A lysine on an exposed loop is the landmark of this site on the glycine cleavage system H protein, a eukaryotic protein that carries its lipoyl cofactor on that side chain. Around it lie short strands and loops that mix acidic and hydrophobic residues.

The target sequence was: MLSASRLLARAVPRVGAYNASRSFATKFTPAHEYCKMDGNIATIGVTDFAAAALGDIVFVDLPEVGDDFDKGDSFGSVESVKAASDVYAPVGGTVVEINDVLSDEPGTINTAAETEGWFIKVEMSDSSDADELMDEAAYAKHCEDSS

The starting design, a 66-residue minibinder, was: SVAEKMRRLISYIRDLAERRRELRKIKRKGPGSKDSKDEIKELEKEIEEIRKLITELRKELQKELQ

This is the structural model for those sequences.
Amino acid sequence: MLSASRLLARAVPRVGAYNASRSFATKFTPAHEYCKMDGNIATIGVTDFAAAALGDIVFVDLPEVGDDFDKGDSFGSVESVKAASDVYAPVGGTVVEINDVLSDEPGTINTAAETEGWFIKVEMSDSSDADELMDEAAYAKHCEDSS
Amino acid sequence: SVAEKMRRLISYIRDLAERRRELRKIKRKGPGSKDSKDEIKELEKEIEEIRKLITELRKELQKELQ
């Protein structure tokens, strides 16, 4: 006797049909990391807000494929002429891909942080790690409150 | 010599990143030997020293770029 009620509540077309268009959920940390989820794979980087605050980025220190992290661990850093920032894992997991562009062109983060400037892709060990993260509205309010 | 200071800054940042990578690799292998603990402490000391150099150089650059 399995409880399906959580899954049915999540399915939610209240009128039975709808206009469902699929989009990836993007979640955020207070430290300005983002997490774009596609199944159990999370694409992680820093936001445009963080990139603007750092200024011209000259180096990014990233892990290697196969490295493991827990949620909240530092996995690398971003270095600019004026400042540095550690980068923290929004979700725990294992690195499956690294953005090789950033070793030659770290300034891609300044121009396209949330698209071409992604840092790593991880296979999440527990997809519920993302449940605690900020959605876009909460993150926008966080940026407003901290400016 | 803003260009010279910029080149030095980038060099220190690369040195810092290298030590941090090495530290992560040692910690990933797990504990066990006294040599690993000594190596971790030496790397942490080097990292802290490089961070101080970077901090000072950023201050100098910020003053000169005004």
């Amino acid at each position: 006797m399995l409880s399906a009620s959580r899954l049915l509540a999540r399915a939610v077309p209240r009128v039975g049909a709808y206009n469902a268009s699929r989009s990836f959920a993007t979640k955020f940390t207070p430290a300005h990391e983002y997490c774009k989820m596609d199944g159990n794979i999370a694409t992680i980087g820093v936001t445009d807000f963080a990139a603007a605050a750092l200024g011209d980025i000259v180096f990014v220190d990233l892990p290697e494929v196969g490295d493991d992290f827990d949620k909240g661990d530092s996995f690398g850093s971003v270095e600019s002429v004026k400042a540095a920032s550690d980068v923290y894992a929004p979700v725990g997991g294992t690195v499956v891909e690294i953005n090789d562009v950033l070793s030659d062109e770290p300034g891609t983060i300044n121009t396209a942080a949330e698209t071409e400037g992604w840092f790593i892709k991880v296979e999440m060990s527990d997809s519920s790690d993302a449940d605690e993260l900020m959605d876009e509205a909460a993150y926008a309010k966080h940026c407003e409150d901290s400016s | 010599s803003v260009a010279e200071k910029m080149r030095r800054l980038i060099s220190y940042i690369r040195d810092l990143a290298e030590r941090r990578r090495e530290l992560r690799k040692i910690k990933r292998k797990g504990p066990g030997s006294k040599d690993s603990k000594d190596e971790i402490k030496e790397l942490e000391k080097e990292i802290e020293e490089i961070r101080k150099l970077i901090t000072e150089l950023r201050k100098e650059l910020q003053k000169e770029l005004q």

All structures and outcomes described here were predicted by computation, and none was measured in an experiment. In the starting model, the binder's first helix lay along the target from Val81, past Phe59 and Asp61, to Asp67. Its second helix reached the loop bearing that lysine, the target's Lys82. Replacements always refer to the binder, and each round was compared with the running best.

Round 1 tried L16I, where the binder's leucine only grazed the target's Glu79. The variant ranked about the same and was not kept. Ile16 made no lasting contact, and the binder's Arg20 switched its salt bridge from the target's Asp86 to Glu79. Position 16 was probably too peripheral for this change to matter.

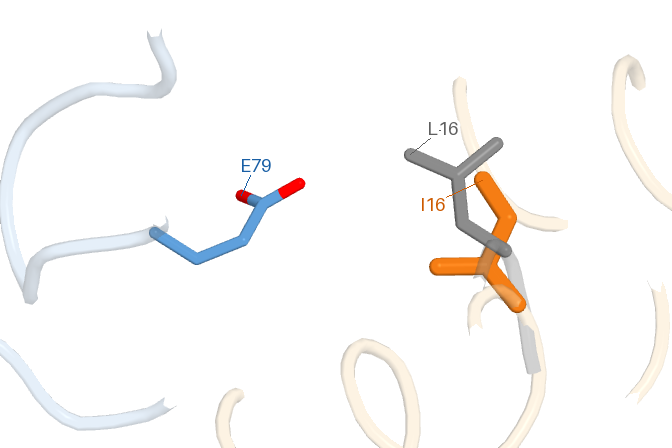
L16I beside the target's Glu79, with the old side chain gray, the new one orange and target residues blue. In every panel, a dashed line is a polar contact in that particular model; the description keeps to bonds found in a majority of the models.

Round 2, R20Q, replaced an arginine that hydrogen-bonded to the target's Ser77 and formed a salt bridge with Asp86. The design was predicted to bind worse and was dropped. Its position on the target was too uncertain to read contacts from, but a shorter, neutral glutamine plausibly suited these acidic surroundings less well.

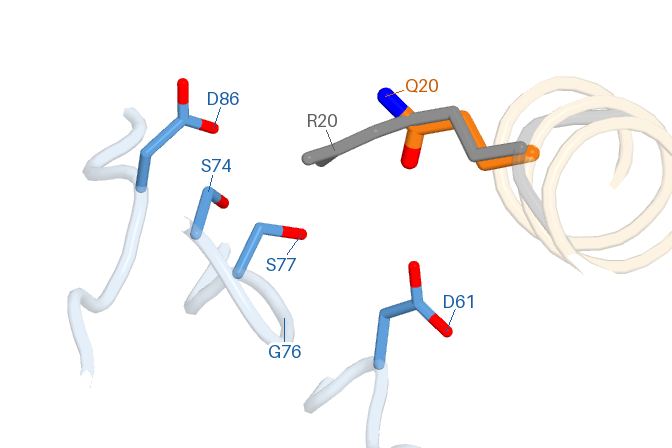
R20Q laid onto the earlier design's pose, near the target's Ser77 and Asp86.

In round 3, I13L changed an isoleucine resting against the target's Phe59 and Glu79. This variant ranked better and became the running best. Leu13 touched the same residues, while the binder's Leu61 took over from Leu9 against the target's Val81. Leucine branches farther from the backbone than isoleucine, which may have eased packing and favored the helix.

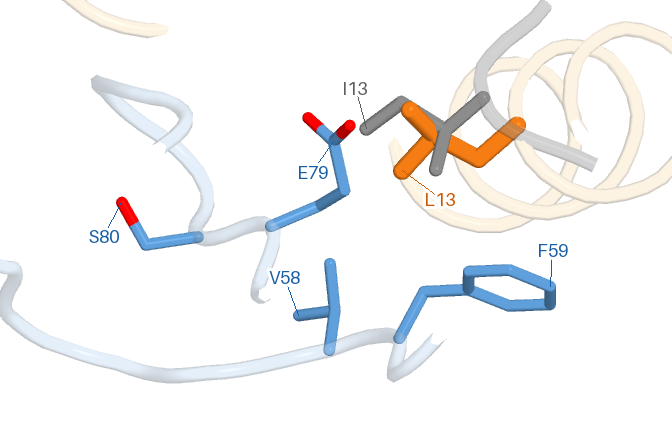
I13L with the target's Val58, Phe59, Glu79 and Ser80.

Round 4 combined M6L+E18P. The binder's Met6 lay against the target's Val81, and Glu18 had no consistent partner. The pair was predicted to bind far better, and both were carried forward. Leu6 still met Val81, and Pro18 stayed clear of the target. Farther along, the binder's Arg24 gained a hydrogen bond to the target's Phe75 backbone, and Arg28 now lay against Asp68, bonding to its backbone. Proline can bend a helix and might have repositioned these arginines, but neither replacement can be credited alone.

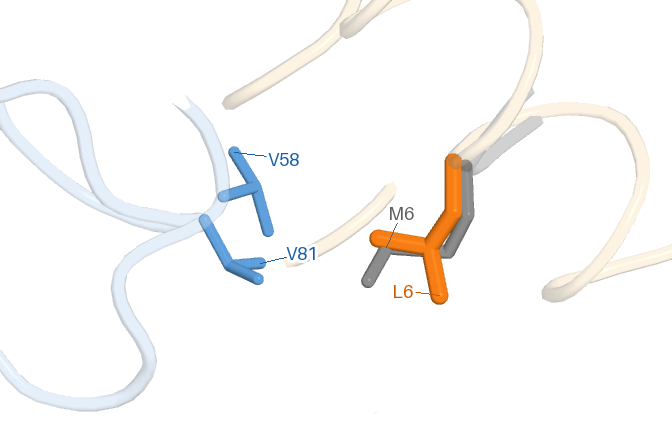
M6L with the target's Val58 and Val81.

Round 5 tested A17Q+R24N. The binder's Ala17 sat against the target's Phe59 and Asp61, while Arg24 paired with Asp61 and both packed against and hydrogen-bonded to Phe75. The result ranked far worse, and neither was kept. Gln17 stayed on Phe59 and hydrogen-bonded to Asp61, but Asn24 made no steady contact, and the binder's Arg28 lost its packing on Asp68 and Phe69 and its salt bridge to Asp73. Crowding at 17, lost reach and charge at 24, or both could have been responsible.

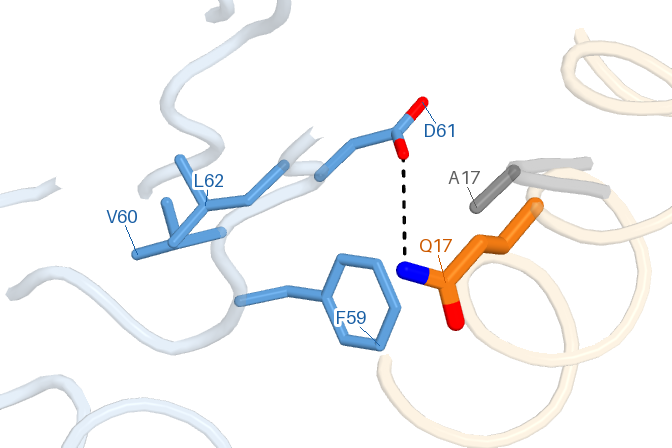
A17Q with the target's Phe59, Val60, Asp61 and Leu62.

Round 6 brought L9R+R21Y. The binder's Leu9 brushed the target's Val58, Ser80 and Val81, and Arg21 formed a salt bridge with Asp61. Predicted binding was far worse, so the pair was discarded. No reliable pose emerged. Placing a charge near the valines and removing one beside Asp61 were both possible causes.

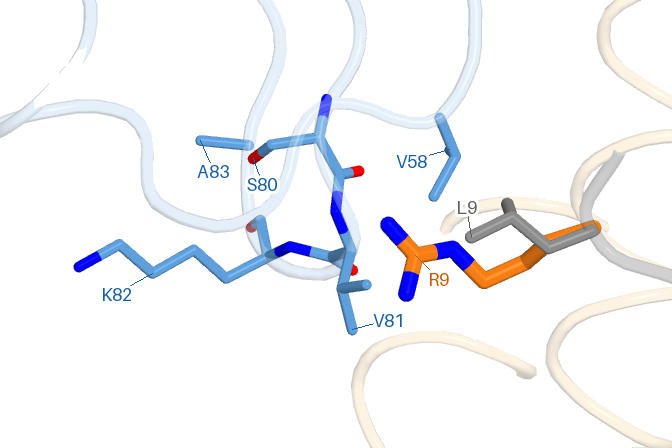
L9R laid onto the earlier design's pose, near the target's Val58, Ser80 and Val81.

Round 7, R58E, altered the second helix. The binder's Arg58 formed a salt bridge with the target's Glu79, hydrogen-bonded to the backbone of Ser80, Val81 and Ala83, and lay against the loop from Val81 through Lys82 to Ala83. The variant ranked far worse and was set aside. Glu58 put a negative charge near Glu79, and the binder's Leu6 left Val81. Repulsion probably compounded the loss of arginine's hydrogen-bond donors.

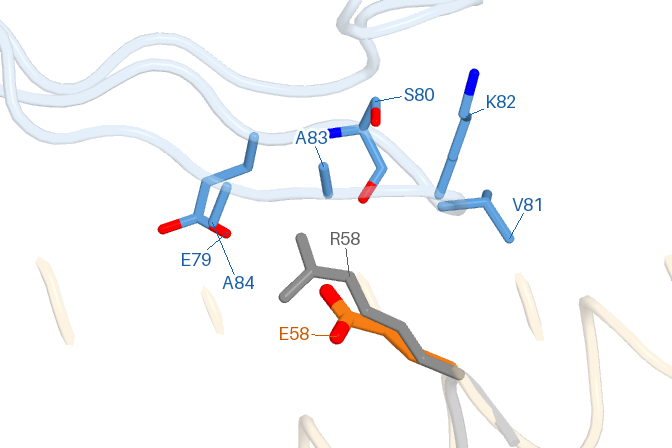
R58E beside the target's Glu79 to Ala84.

In round 8, R21K replaced the binder's Arg21, a salt-bridge partner of the target's Asp61. The ranking was essentially unchanged, and arginine stayed. Lys21 instead hydrogen-bonded to the target's Leu62 backbone and lay against Glu64, while the binder's Arg51 paired with Glu79. A positive charge near these acids may have mattered more than any particular pairing.

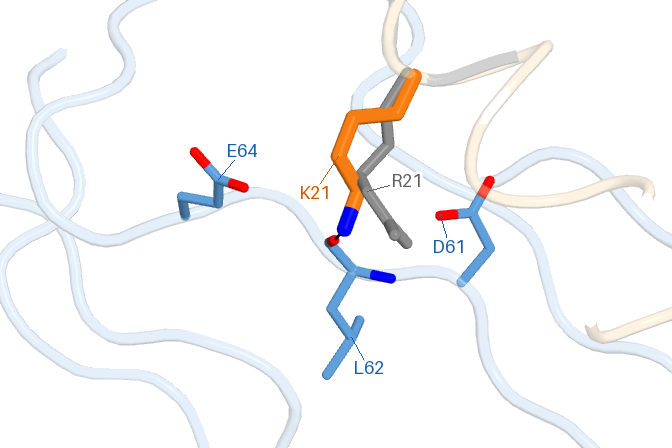
R21K with the target's Asp61, Leu62 and Glu64.

Round 9 tried R58L on the arginine that held the target's Glu79 and the Lys82 loop. The design was predicted to bind far worse and was not retained. Leu58 touched only the target's Val81, and the binder's Leu6 and Ile10 lost the target's Val81 and Val58, respectively. Hydrophobic contact alone seemed unable to replace the polar network.

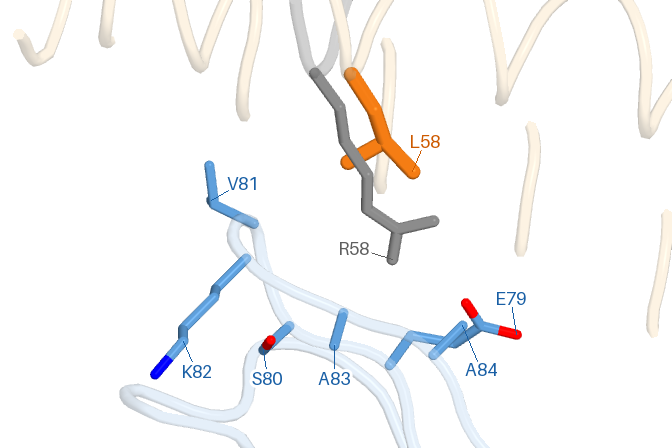
R58L beside the target's Glu79 to Ala84.

Round 10, L61I, changed the binder leucine resting on the target's Val81. It ranked about level with the running best, which stayed in place. Ile61 only grazed Val81, and the binder's Arg51 again paired with the target's Glu79. Either this packing contributed little or the new salt bridge compensated.

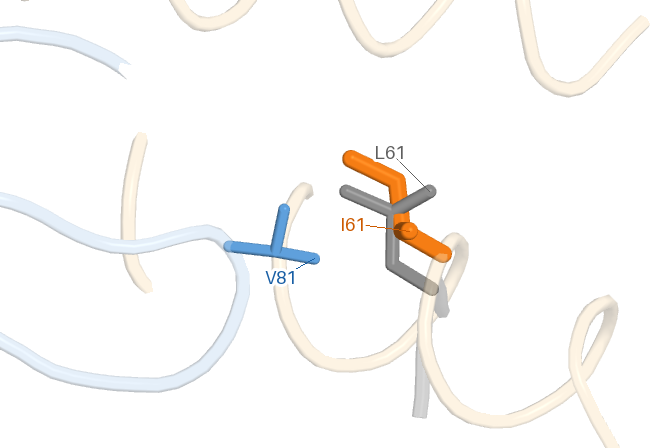
L61I beside the target's Val81.

Round 11 made A17I, at the alanine lying against the target's Phe59 and Asp61. It ranked far worse and was dropped. Ile17 touched the same residues, and the binder's Arg20 gained a salt bridge to Glu79, so the contacts did not explain the decline. Together with the earlier glutamine variant, it suggested little room for a larger side chain.

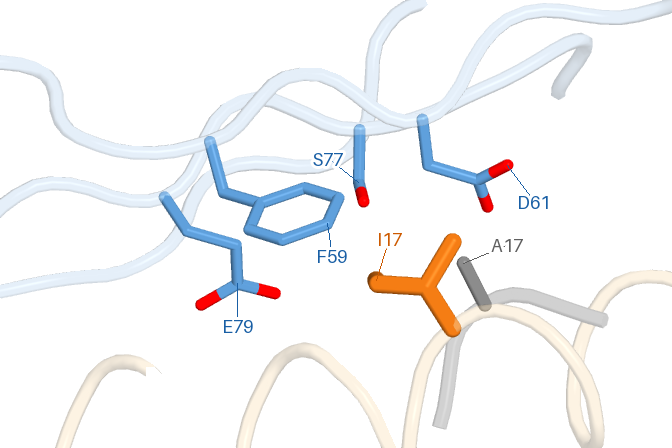
A17I with the target's Phe59, Asp61, Ser77 and Glu79.

Round 12 paired R28K+R58Q. The binder's Arg28 contacted the target's Asp68, Phe69 and Asp73, while Arg58 held Glu79 and the Lys82 loop. This combination was predicted to bind far worse and was discarded. Lys28 stayed on Asp68 and paired with Asp70. Gln58 touched Val81 and Lys82 and bonded to the Ser80 backbone, but lacked the salt bridge, and the binder's Leu6 and Ile10 again lost their valine partners. The resemblance to R58L pointed toward position 58, though Lys28 may have contributed.

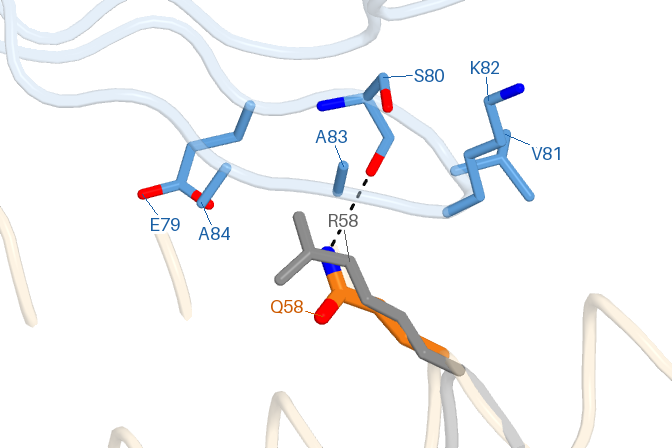
R58Q beside the target's Glu79 to Ala84.

In round 13, L13I returned isoleucine to the position where leucine lay on the target's Phe59 and Glu79. The design ranked far worse, so leucine remained. Ile13 kept both partners, and the binder's Arg20 and Arg24 even gained contacts with the target's Glu79 and Ser74, respectively. As in round 3, side-chain shape or helix preference was a likelier explanation than which residues touched.

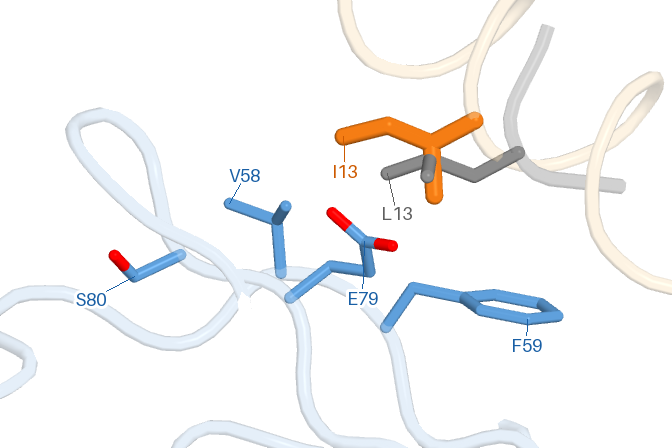
L13I with the target's Val58, Phe59, Glu79 and Ser80.

Round 14 tested R21M on the arginine paired with the target's Asp61. Predicted binding was worse, and the replacement was not kept. Met21 lay against the target's Glu64, and the binder's Arg24 lost its hydrogen bond to the Phe75 backbone. Since lysine had been tolerated, the missing positive charge was the likely cause.

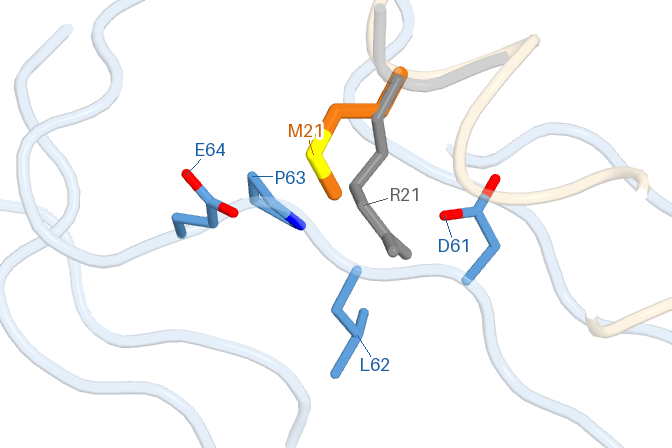
R21M with the target's Asp61, Leu62, Pro63 and Glu64.

Round 15, R28W, replaced an arginine that bonded to the target's Asp68 backbone, lay against Asp68 and Phe69, and paired with Asp73. The variant was predicted to bind better and became the running best. Trp28 packed against the target's Asp67, Phe69, Asp73 and Phe75 and hydrogen-bonded to the Ser74 backbone, although the binder's Arg20 lost its bond to Ser77. The broad indole ring probably covered the phenylalanines well enough to outweigh the lost salt bridge.

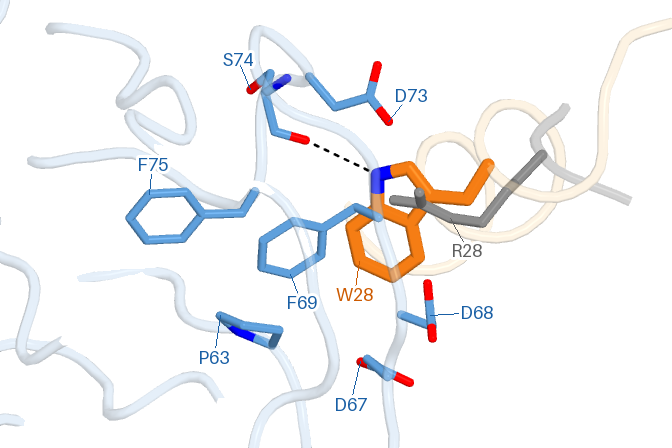
R28W with the target's Asp67, Phe69, Asp73, Ser74 and Phe75.

Round 16 applied R58H to the arginine engaging the target's Glu79 and the backbone around Lys82. It ranked far worse and was set aside. His58 touched Lys82 and Ala83 without the salt bridge or backbone hydrogen bonds, while the binder's Arg20 gained bonds to Ser77 and Glu79. Shorter and mostly neutral, histidine apparently could not span the loop as arginine had.

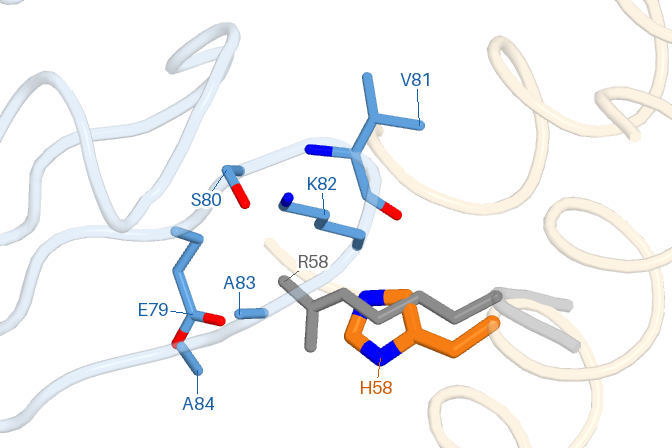
R58H beside the target's Glu79 to Ala84.

The best design overall came from round 15 and carried M6L+I13L+E18P+R28W. It ranked far better than the start, with a confidently predicted interface.

Its sequence was: SVAEKLRRLISYLRDLAPRRRELRKIKWKGPGSKDSKDEIKELEKEIEEIRKLITELRKELQKELQ

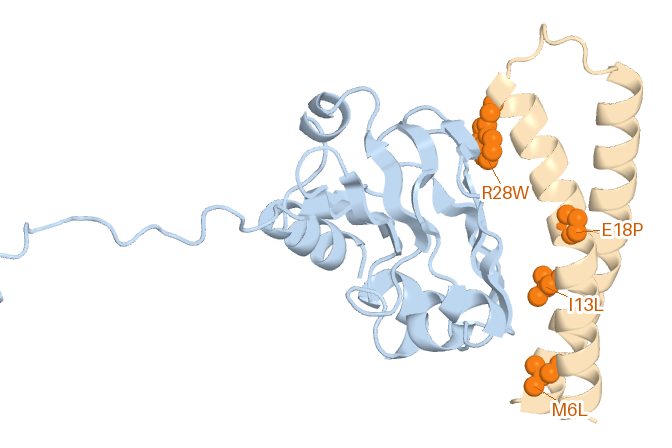
The final complex, with the target pale blue, the binder pale orange and side chains that differ from the start as orange spheres.

On this target, the predictions favored arginine at binder position 58, joining the target's Glu79 to the backbone of the Lys82 loop. Every variant lacking it ranked far worse. They also favored a hydrophobic face, with the binder's Leu6 and Leu61 on the target's Val81, Ile10 on Val58, and Leu13 and a small Ala17 on Phe59. Along the acidic stretch, they favored arginine at binder position 20 near the target's Asp86, and arginine or lysine at 21 near Asp61 and Glu64. The binder's Arg24 linked Asp61 to Phe75, though it was never changed alone, and Pro18 was likewise tested only alongside Leu6. At position 28, tryptophan against the target's Phe69 and Phe75 was preferred to arginine. The changes to avoid, by these predictions, were replacing the binder's Arg58, putting isoleucine at 13, adding bulk at 17, and removing the positive charge at 20 or 21.